Target, an N-acetyltransferase domain-containing protein: MKIIETERLYLRELLIDDKKELMKVLSNPESMEFYPNPFSEEKVEKWIQWNIENYKKYKHGLWAVILKEGEVFIGDCGITIQNIGDETVPEIGFHIIKEYCNRGFATEAALACKEYAFKILHYPEIFSYTAVRNIPSQKVAEKIGMRIYKYFEKYGEKQIVRVASNKVP

Starting design, a 70-residue minibinder: DFDDHSEQFLDWQLRRAERAFMRYARRRGLSGGEIAEQWARIRSEILRLWKAGDVLSVLRRLARLERAAQ

Structure prediction before any mutation:
């Protein structure tokens, strides 16, 4: 079932059977440069299961990003509940397979997730955070209209948090 | 991160709801007794919806309260 559809993409719930495709990004050291380590196969399985539980608990999570042309699995993107220092907030996250980076797909998916958070989930604000050195991720947040909110420490390094406000709650 | 933050999320939503209600109460000139009684009902409603797993209704209730507080 398509949760979100855009010009080039659709997003659907992750399935256990997505493990091999999702490993192409989460187990890739280059793609996971800003994380402590790339994910083992077992950790990718747990990531998928965690999102399946998120769908039950919150009615959202990270979804599979499918390129409509050819029905190609290109990564994940969605909304999860995260701690940013002492605040607990809905956060847009994404991981796009390297071969599909720099084609506007992350921005397209993240923008659609922002609209979903406002129009379907009725969140008053939606957040995104990343390591300060993660310039590509920061540019995605900027392109979807998010503004700098605060900084906090995680993974032994400084994180930058951006926010967008819902103008039609 | 993929830890369970649901208790902290609920606490954050309750604080958000209380702030919106207090803005509404101030604007309407509610007495202290009215404030206590109405907040208790709102808080209980949010907690009931949360306990039932109805997160979308929690979020809709908060949106309604925030609109009323404007």
């Amino acid at each position: 079932m398509k949760i979100i559809e855009t010009e080039r993409l659709y997003l659907r719930e992750l399935l256990i059977d997505d493990k091999k495709e999702l490993m192409k990004v989460l187990s890739n050291p280059e793609s996971m440069e800003f994380y402590p380590n790339p994910f083992s196969e077992e950790k990718v399985e747990k990531w998928i299961q965690w999102n399946i539980e998120n769908y039950k608990k919150y009615k959202h999570g990270l979804w599979a990003v499918i390129l409509k042309e050819g029905e190609v699995f290109i990564g994940d993107c969605g909304i999860t509940i995260q701690n940013i220092g002492d605040e607990t907030v809905p956060e847009i996250g994404f991981h796009i397979i390297k071969e599909y980076c720099n084609r506007g797909f992350a921005t397209e998916a993240a923008l659609a997730c922002k609209e979903y958070a406002f129009k379907i989930l009725h969140y008053p604000e939606i957040f995104s955070y990343t390591a300060v050195r993660n310039i590509p991720s920061q540019k995605v947040a900027e392109k979807i209209g998010m503004r700098i909110y605060k900084y906090f420490e995680k993974y032994g390094e400084k994180q930058i948090v951006r926010v967008a406000s819902n103008k039609v709650p | 991160d993929f830890d369970d933050h649901s208790e902290q999320f609920l606490d954050w939503q309750l604080r958000r709801a209380e702030r919106a209600f207090m803005r509404y109460a101030r604007r309407r000139g509610l007495s202290g007794g009215e404030i206590a009684e109405q907040w208790a009902r709102i808080r209980s409603e949010i907690l009931r919806l949360w306990k039932a797993g109805d997160v979308l209704s929690v979020l809709r209730r908060l949106a309604r309260l925030e609109r009323a507080a404007q």

The binder met the target through its N-terminal loop and helices 1 and 3. The loop lay against target K43, K46, W47 and W50, and helix 1 crossed a largely nonpolar patch around target Y58, I81 and Y123. Helix 3 reached target L121 and the loop that followed it.

All structures and effects on binding were computed rather than measured, each outcome reflecting how a structure prediction model judged the interface. Residues belong to the binder unless marked as the target's.

## Design 1: S6P+L56K

In helix 1, S6 grazed target K57 and Y58, while L56 in helix 3 rested on target K59. With S6P+L56K the modelled interaction got weaker, and the starting design remained the current lead. No reliable pose emerged. Proline may have disturbed the backbone, or the new lysine may have been repelled by target K59.

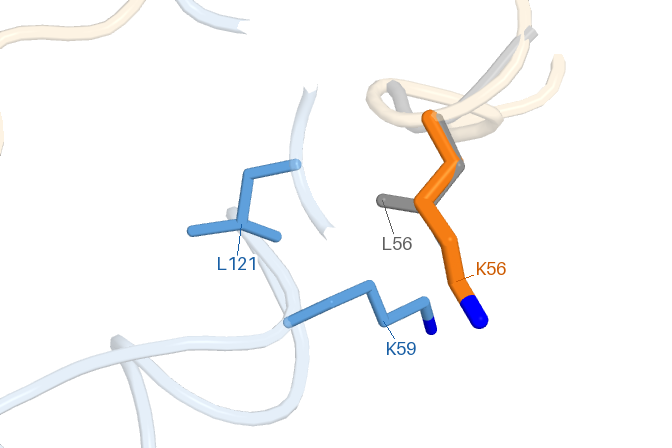
L56K laid onto the earlier design's pose, with the old side chain gray, the new one orange, and target K59 and L121 blue. The close-ups each come from a single predicted structure, whose polar contacts are dashed; the text follows the consensus of the predictions, so the two can differ.

## Design 2: F2Y+Q8Y

F2Y+Q8Y replaced the loop phenylalanine lying against target K43, K46, W47 and W50, and the helix 1 glutamine touching target T88. The pair weakened the predicted interaction and was dropped. The binder could not be placed with confidence, leaving it unclear whether the added hydroxyl at position 2 or the bulk at position 8 mattered.

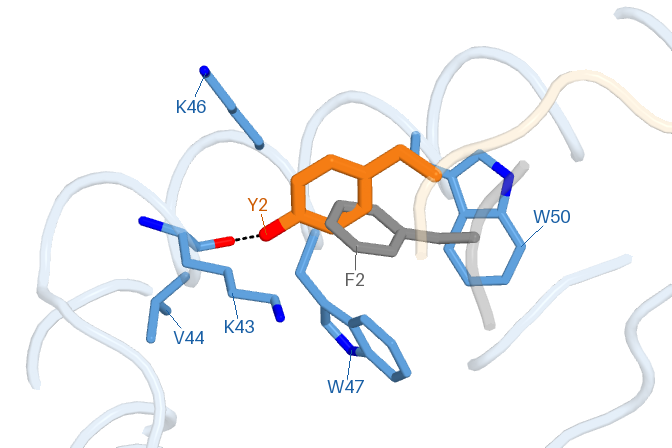
F2Y beside target K43, V44, K46, W47 and W50.

## Design 3: F9L+Q70R

F9 in helix 1 sat against target Y58, I81 and Y123, whereas the terminal Q70 had no lasting contact. The computed interaction was weaker after F9L+Q70R, so the current lead stood. The pose was uncertain, but leucine plausibly covered this nonpolar patch less fully than a ring.

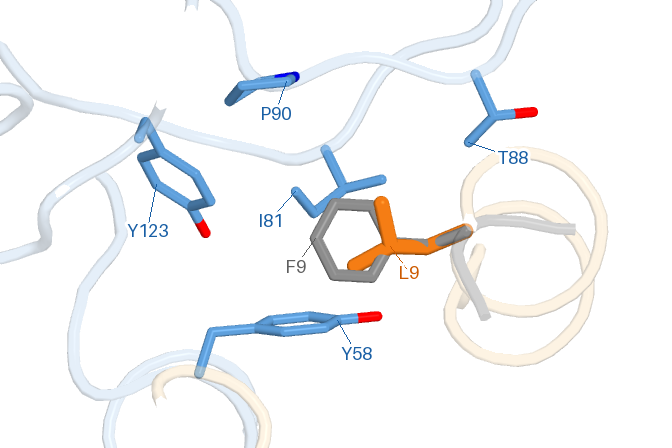
F9L among target Y58, I81, T88, P90 and Y123.

## Design 4: H5V+L59T

H5 in the loop touched target I81 and N83, and L59 in helix 3 touched target L121 and Y123. H5V+L59T made the modelled interaction much stronger and became the current lead.

V5 lay on target I81 and T88. T59 hydrogen-bonded to the backbone of target L121 and nestled against target H122 and Y123. Along helix 1, F9, W12 and R16 gained contacts with target P90, F127 and E125, respectively, although F2 lost its backbone hydrogen bond to target W50 and L56 left target K59. The smaller side chains may have let the binder settle closer, but neither replacement was tested alone.

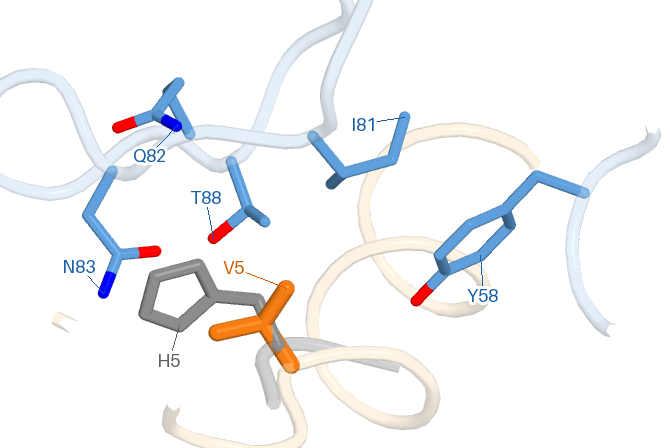
H5V near target Y58, I81, Q82, N83 and T88.

## Design 5: D1E+R60Y

The N-terminal D1 only brushed target Y155, while R60 in helix 3 leaned on target H122 and hydrogen-bonded to it. D1E+R60Y gave a weaker predicted interaction and was not kept. E1 formed a salt bridge with target K43, and Y60 touched target H122 without the hydrogen bond. An ion pair at a flexible chain end may have been too little compensation.

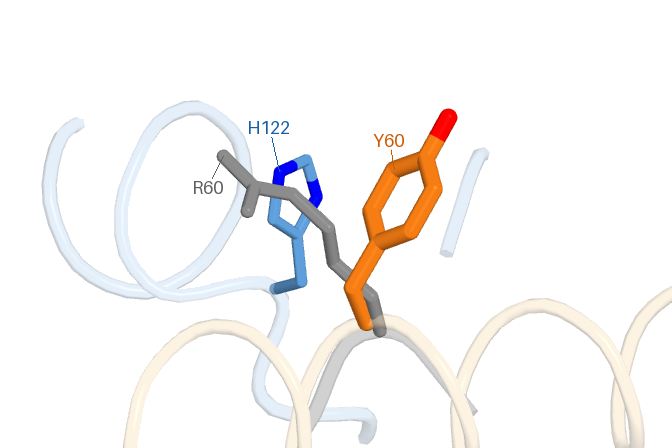
R60Y next to target H122.

## Design 6: S6Y+F9Y

S6Y+F9Y put two tyrosines in helix 1, where S6 had skimmed target K57 and Y58 and F9 had contacted target Y58, I81, T88, P90 and Y123. The modelled interaction became far weaker, and the current lead was retained. There was no dependable pose to inspect, though crowding or a partly buried hydroxyl could have been responsible.

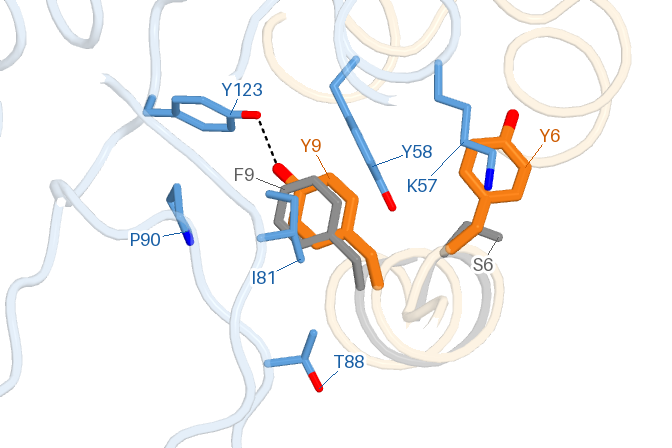
S6Y and F9Y with target K57, Y58, I81, T88, P90 and Y123.

## Design 7: F2L+R60L

F2L+R60L put leucines in place of the ring against target K43, K46, W47 and W50 and the arginine hydrogen-bonded to target H122. This weakened the computed interaction, and neither replacement was carried forward.

L2 restored the backbone hydrogen bond to target W50 but missed target K43, and L60 touched target H122 without bonding to it. Elsewhere, W12 left target F127 and T59 lost its hydrogen bond to target L121, suggesting that the whole binder had shifted.

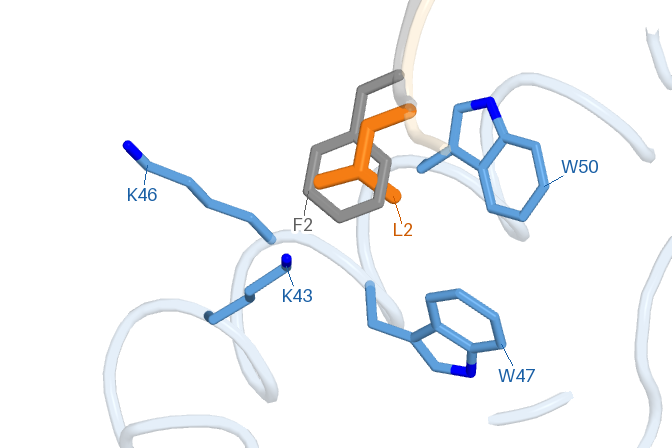
F2L against target K43, K46, W47 and W50.

## Design 8: V55K+R67A

In helix 3, V55 lay on target Y58, and R67 touched target P169 and hydrogen-bonded to its backbone. A much weaker predicted interaction followed V55K+R67A, which was discarded. The model found no convincing placement. Adding charge at a nonpolar contact and removing a hydrogen-bond donor were both plausible causes.

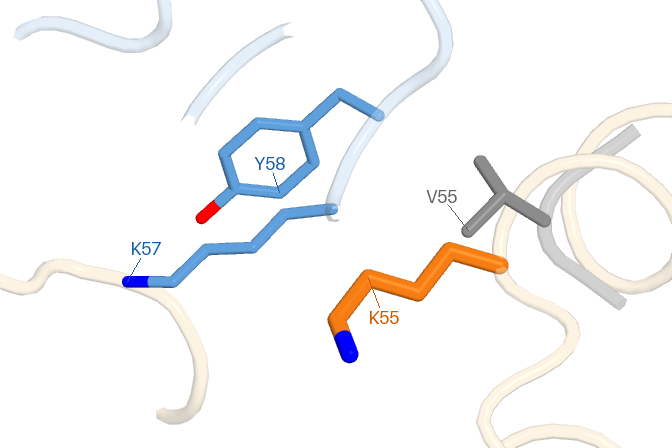
V55K beside target K57 and Y58.

## Design 9: E66Y

The single replacement E66Y changed a glutamate late in helix 3 that touched target P124. The modelled interaction grew stronger, making this the current lead.

Y66 reached both target P124 and P169, and aromatic rings often stack well against proline, a likely source of the gain. W12 also picked up target P124, R16 lost contact with target E125, and L56 and T59 exchanged some neighbours.

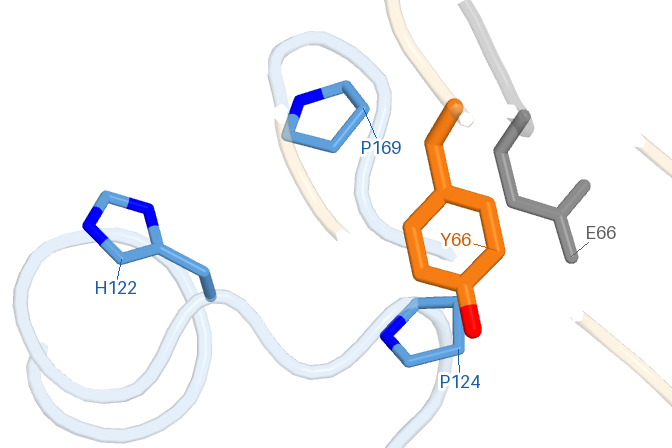
E66Y with target H122, P124 and P169.

## Design 10: R60T+Y66F

R60 by now only grazed target H122, while Y66 spanned target P124 and P169. R60T+Y66F left the computed interaction weaker and was set aside. Both new residues had the same contacts as their predecessors, so these offered no explanation. Elsewhere, L56 came away from target K59 and R67 no longer lay against target P169.

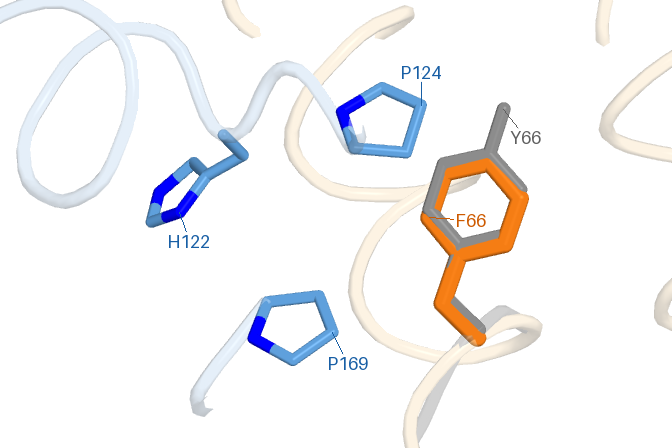
Y66F near target H122, P124 and P169.

## Design 11: Q13L+R60K

Q13L+R60K altered two marginal contacts, those of Q13 in helix 1 with target Y123 and of R60 with target H122. The predicted interaction strengthened greatly, and the design took over as the current lead.

K60 settled against target H122, while L13 had no consistent partner. R16, L56 and T59 regained target E125, L121 and H122, respectively, as a few other contacts lapsed, including that of F9 with target P90. Leucine may have stabilized helix 1, or lysine may have fitted better, but their effects were not separated.

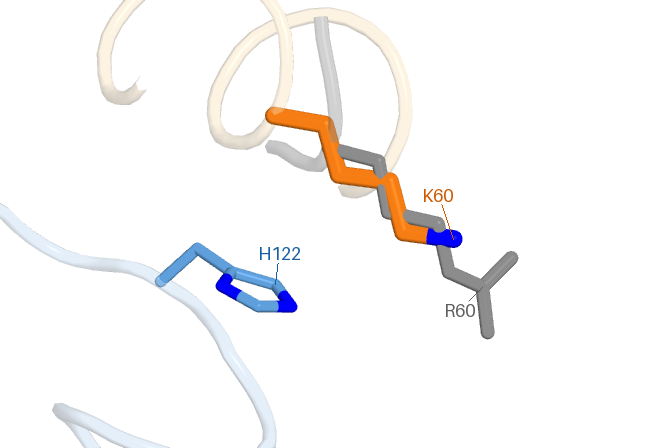
R60K alongside target H122.

## Design 12: F9L+W12Y

On helix 1, F9 touched target Y58, I81, T88 and Y123, and W12 covered target T88, V89, P90, P124 and F127. Under F9L+W12Y the modelled interaction weakened, so the current lead stayed.

L9 kept only target Y58 and I81, and Y12 hydrogen-bonded to target E125. Both lost target T88, as did V5. New contacts from S6 and L13 apparently failed to make up for the coverage that the larger side chains had provided.

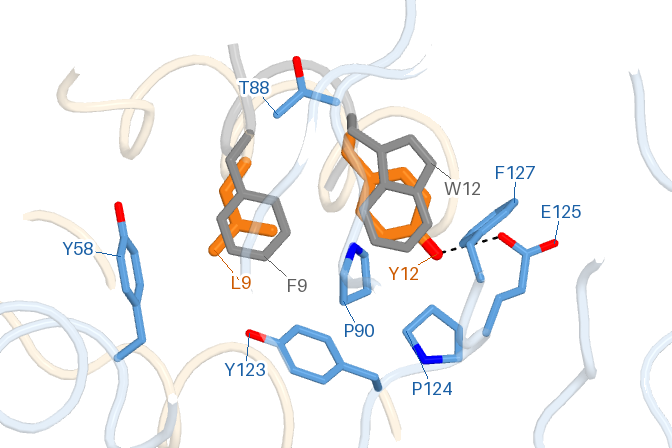
F9L and W12Y among target Y58, T88, P90, Y123, P124, E125 and F127.

## Design 13: F9Y

F9Y added just a hydroxyl to the ring lying against target Y58, I81, T88 and Y123. The computed interaction was far weaker, and phenylalanine was kept.

Y9 retained those neighbours and even hydrogen-bonded to target Y123, but W12 lost target P124 and R16 came off target E125. The hydroxyl may have been costly to bury or may have nudged helix 1 aside. Together with the leucine designs, this suggested a need for a nonpolar ring here.

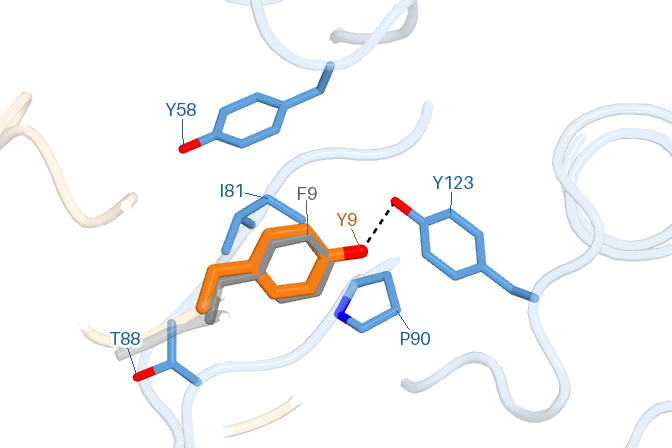
F9Y with target Y58, I81, T88, P90 and Y123.

## Design 14: Q8N+K60Y

Q8 touched target T88, and K60 touched target H122. After Q8N+K60Y the predicted interaction was essentially unchanged, and the current lead remained. N8 and Y60 kept the same partners, and L56 regained target K59. Both positions seemed to allow some variation, unless opposing effects cancelled.

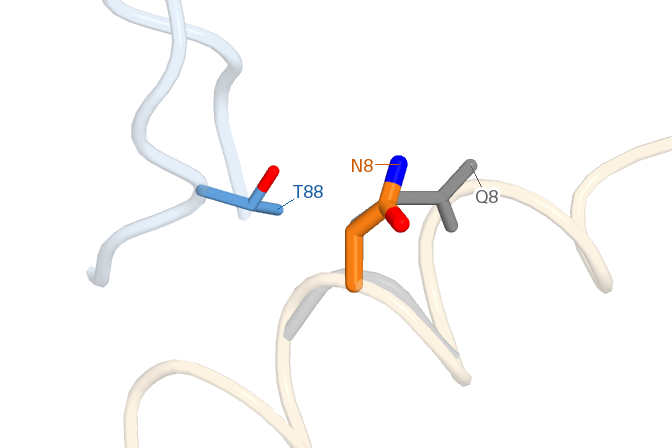
Q8N next to target T88.

## Design 15: Y66F

Y66F, this time alone, removed the hydroxyl from the ring resting on target P124 and P169. It weakened the modelled interaction and was not adopted. F66 still touched both prolines, but R16 lost target E125 and L62 lost target P124, while F9 and W12 gained contacts. The hydroxyl appeared useful, although no hydrogen bond explained why.

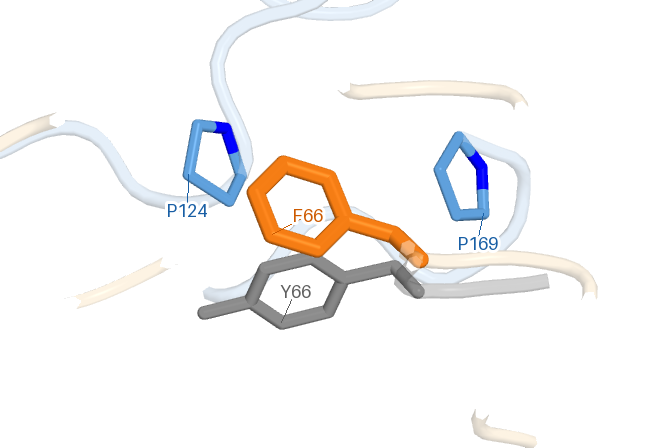
Y66F against target P124 and P169.

## Design 16: L62V+Q70M

L62 in helix 3 lay on target P124, and the terminal Q70 lightly brushed target K167 and P169. L62V+Q70M produced a stronger predicted interaction and became the current lead. V62 scarcely reached target P124, whereas M70 rested on target P169. Methionine's flexible, nonpolar chain may have suited the proline, though the valine could also have contributed.

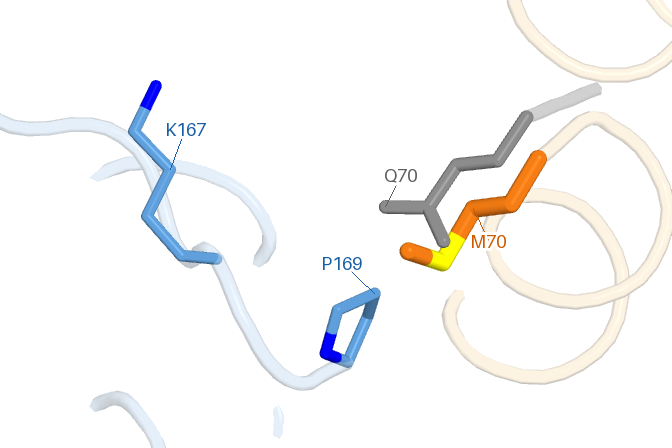
Q70M beside target K167 and P169.

## What the predictions favored

The best overall was design 16, carrying H5V+Q13L+L59T+R60K+L62V+E66Y+Q70M. Its interface was confidently predicted, and its modelled interaction was far stronger than that of the starting design.

Its sequence: DFDDVSEQFLDWLLRRAERAFMRYARRRGLSGGEIAEQWARIRSEILRLWKAGDVLSVTKRVARLYRAAM

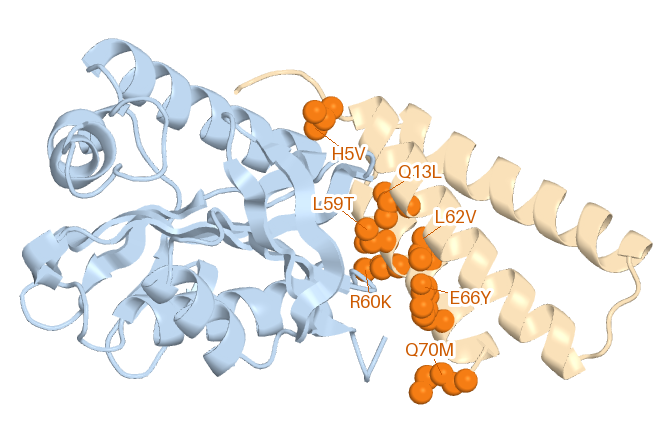
The whole final complex, with the target pale blue, the binder pale orange and side chains that differ from the start as orange spheres.

The predictions favored a row of aromatic anchors: F2 against target W47 and W50, F9 on the patch formed by target Y58, I81 and Y123, and W12 across target V89, P90 and F127. A small nonpolar V5 lay beside them. Complementary charges bordered these contacts in the best design, with D4 paired to target K57, R16 to target E87 and E125, and R19 to target E125, though none of these was varied.

On helix 3, they favored a small hydrogen-bonding residue at 59 for the backbone of target L121, and tyrosine at 66 for target P124 and P169. Nonpolar V55 and L56, K60 against target H122, and R67 and the terminal M70 on target P169 completed the interface.

Only the preferences at positions 9 and 66 were isolated by single replacements, so the clearest changes to avoid were adding a hydroxyl to F9 and removing one from Y66. Paired replacements argued more tentatively against shrinking the aromatic anchors, placing lysine at 55 or 56, or putting proline or tyrosine at 6. A new hydrogen bond or salt bridge was not enough to ensure a stronger predicted interaction.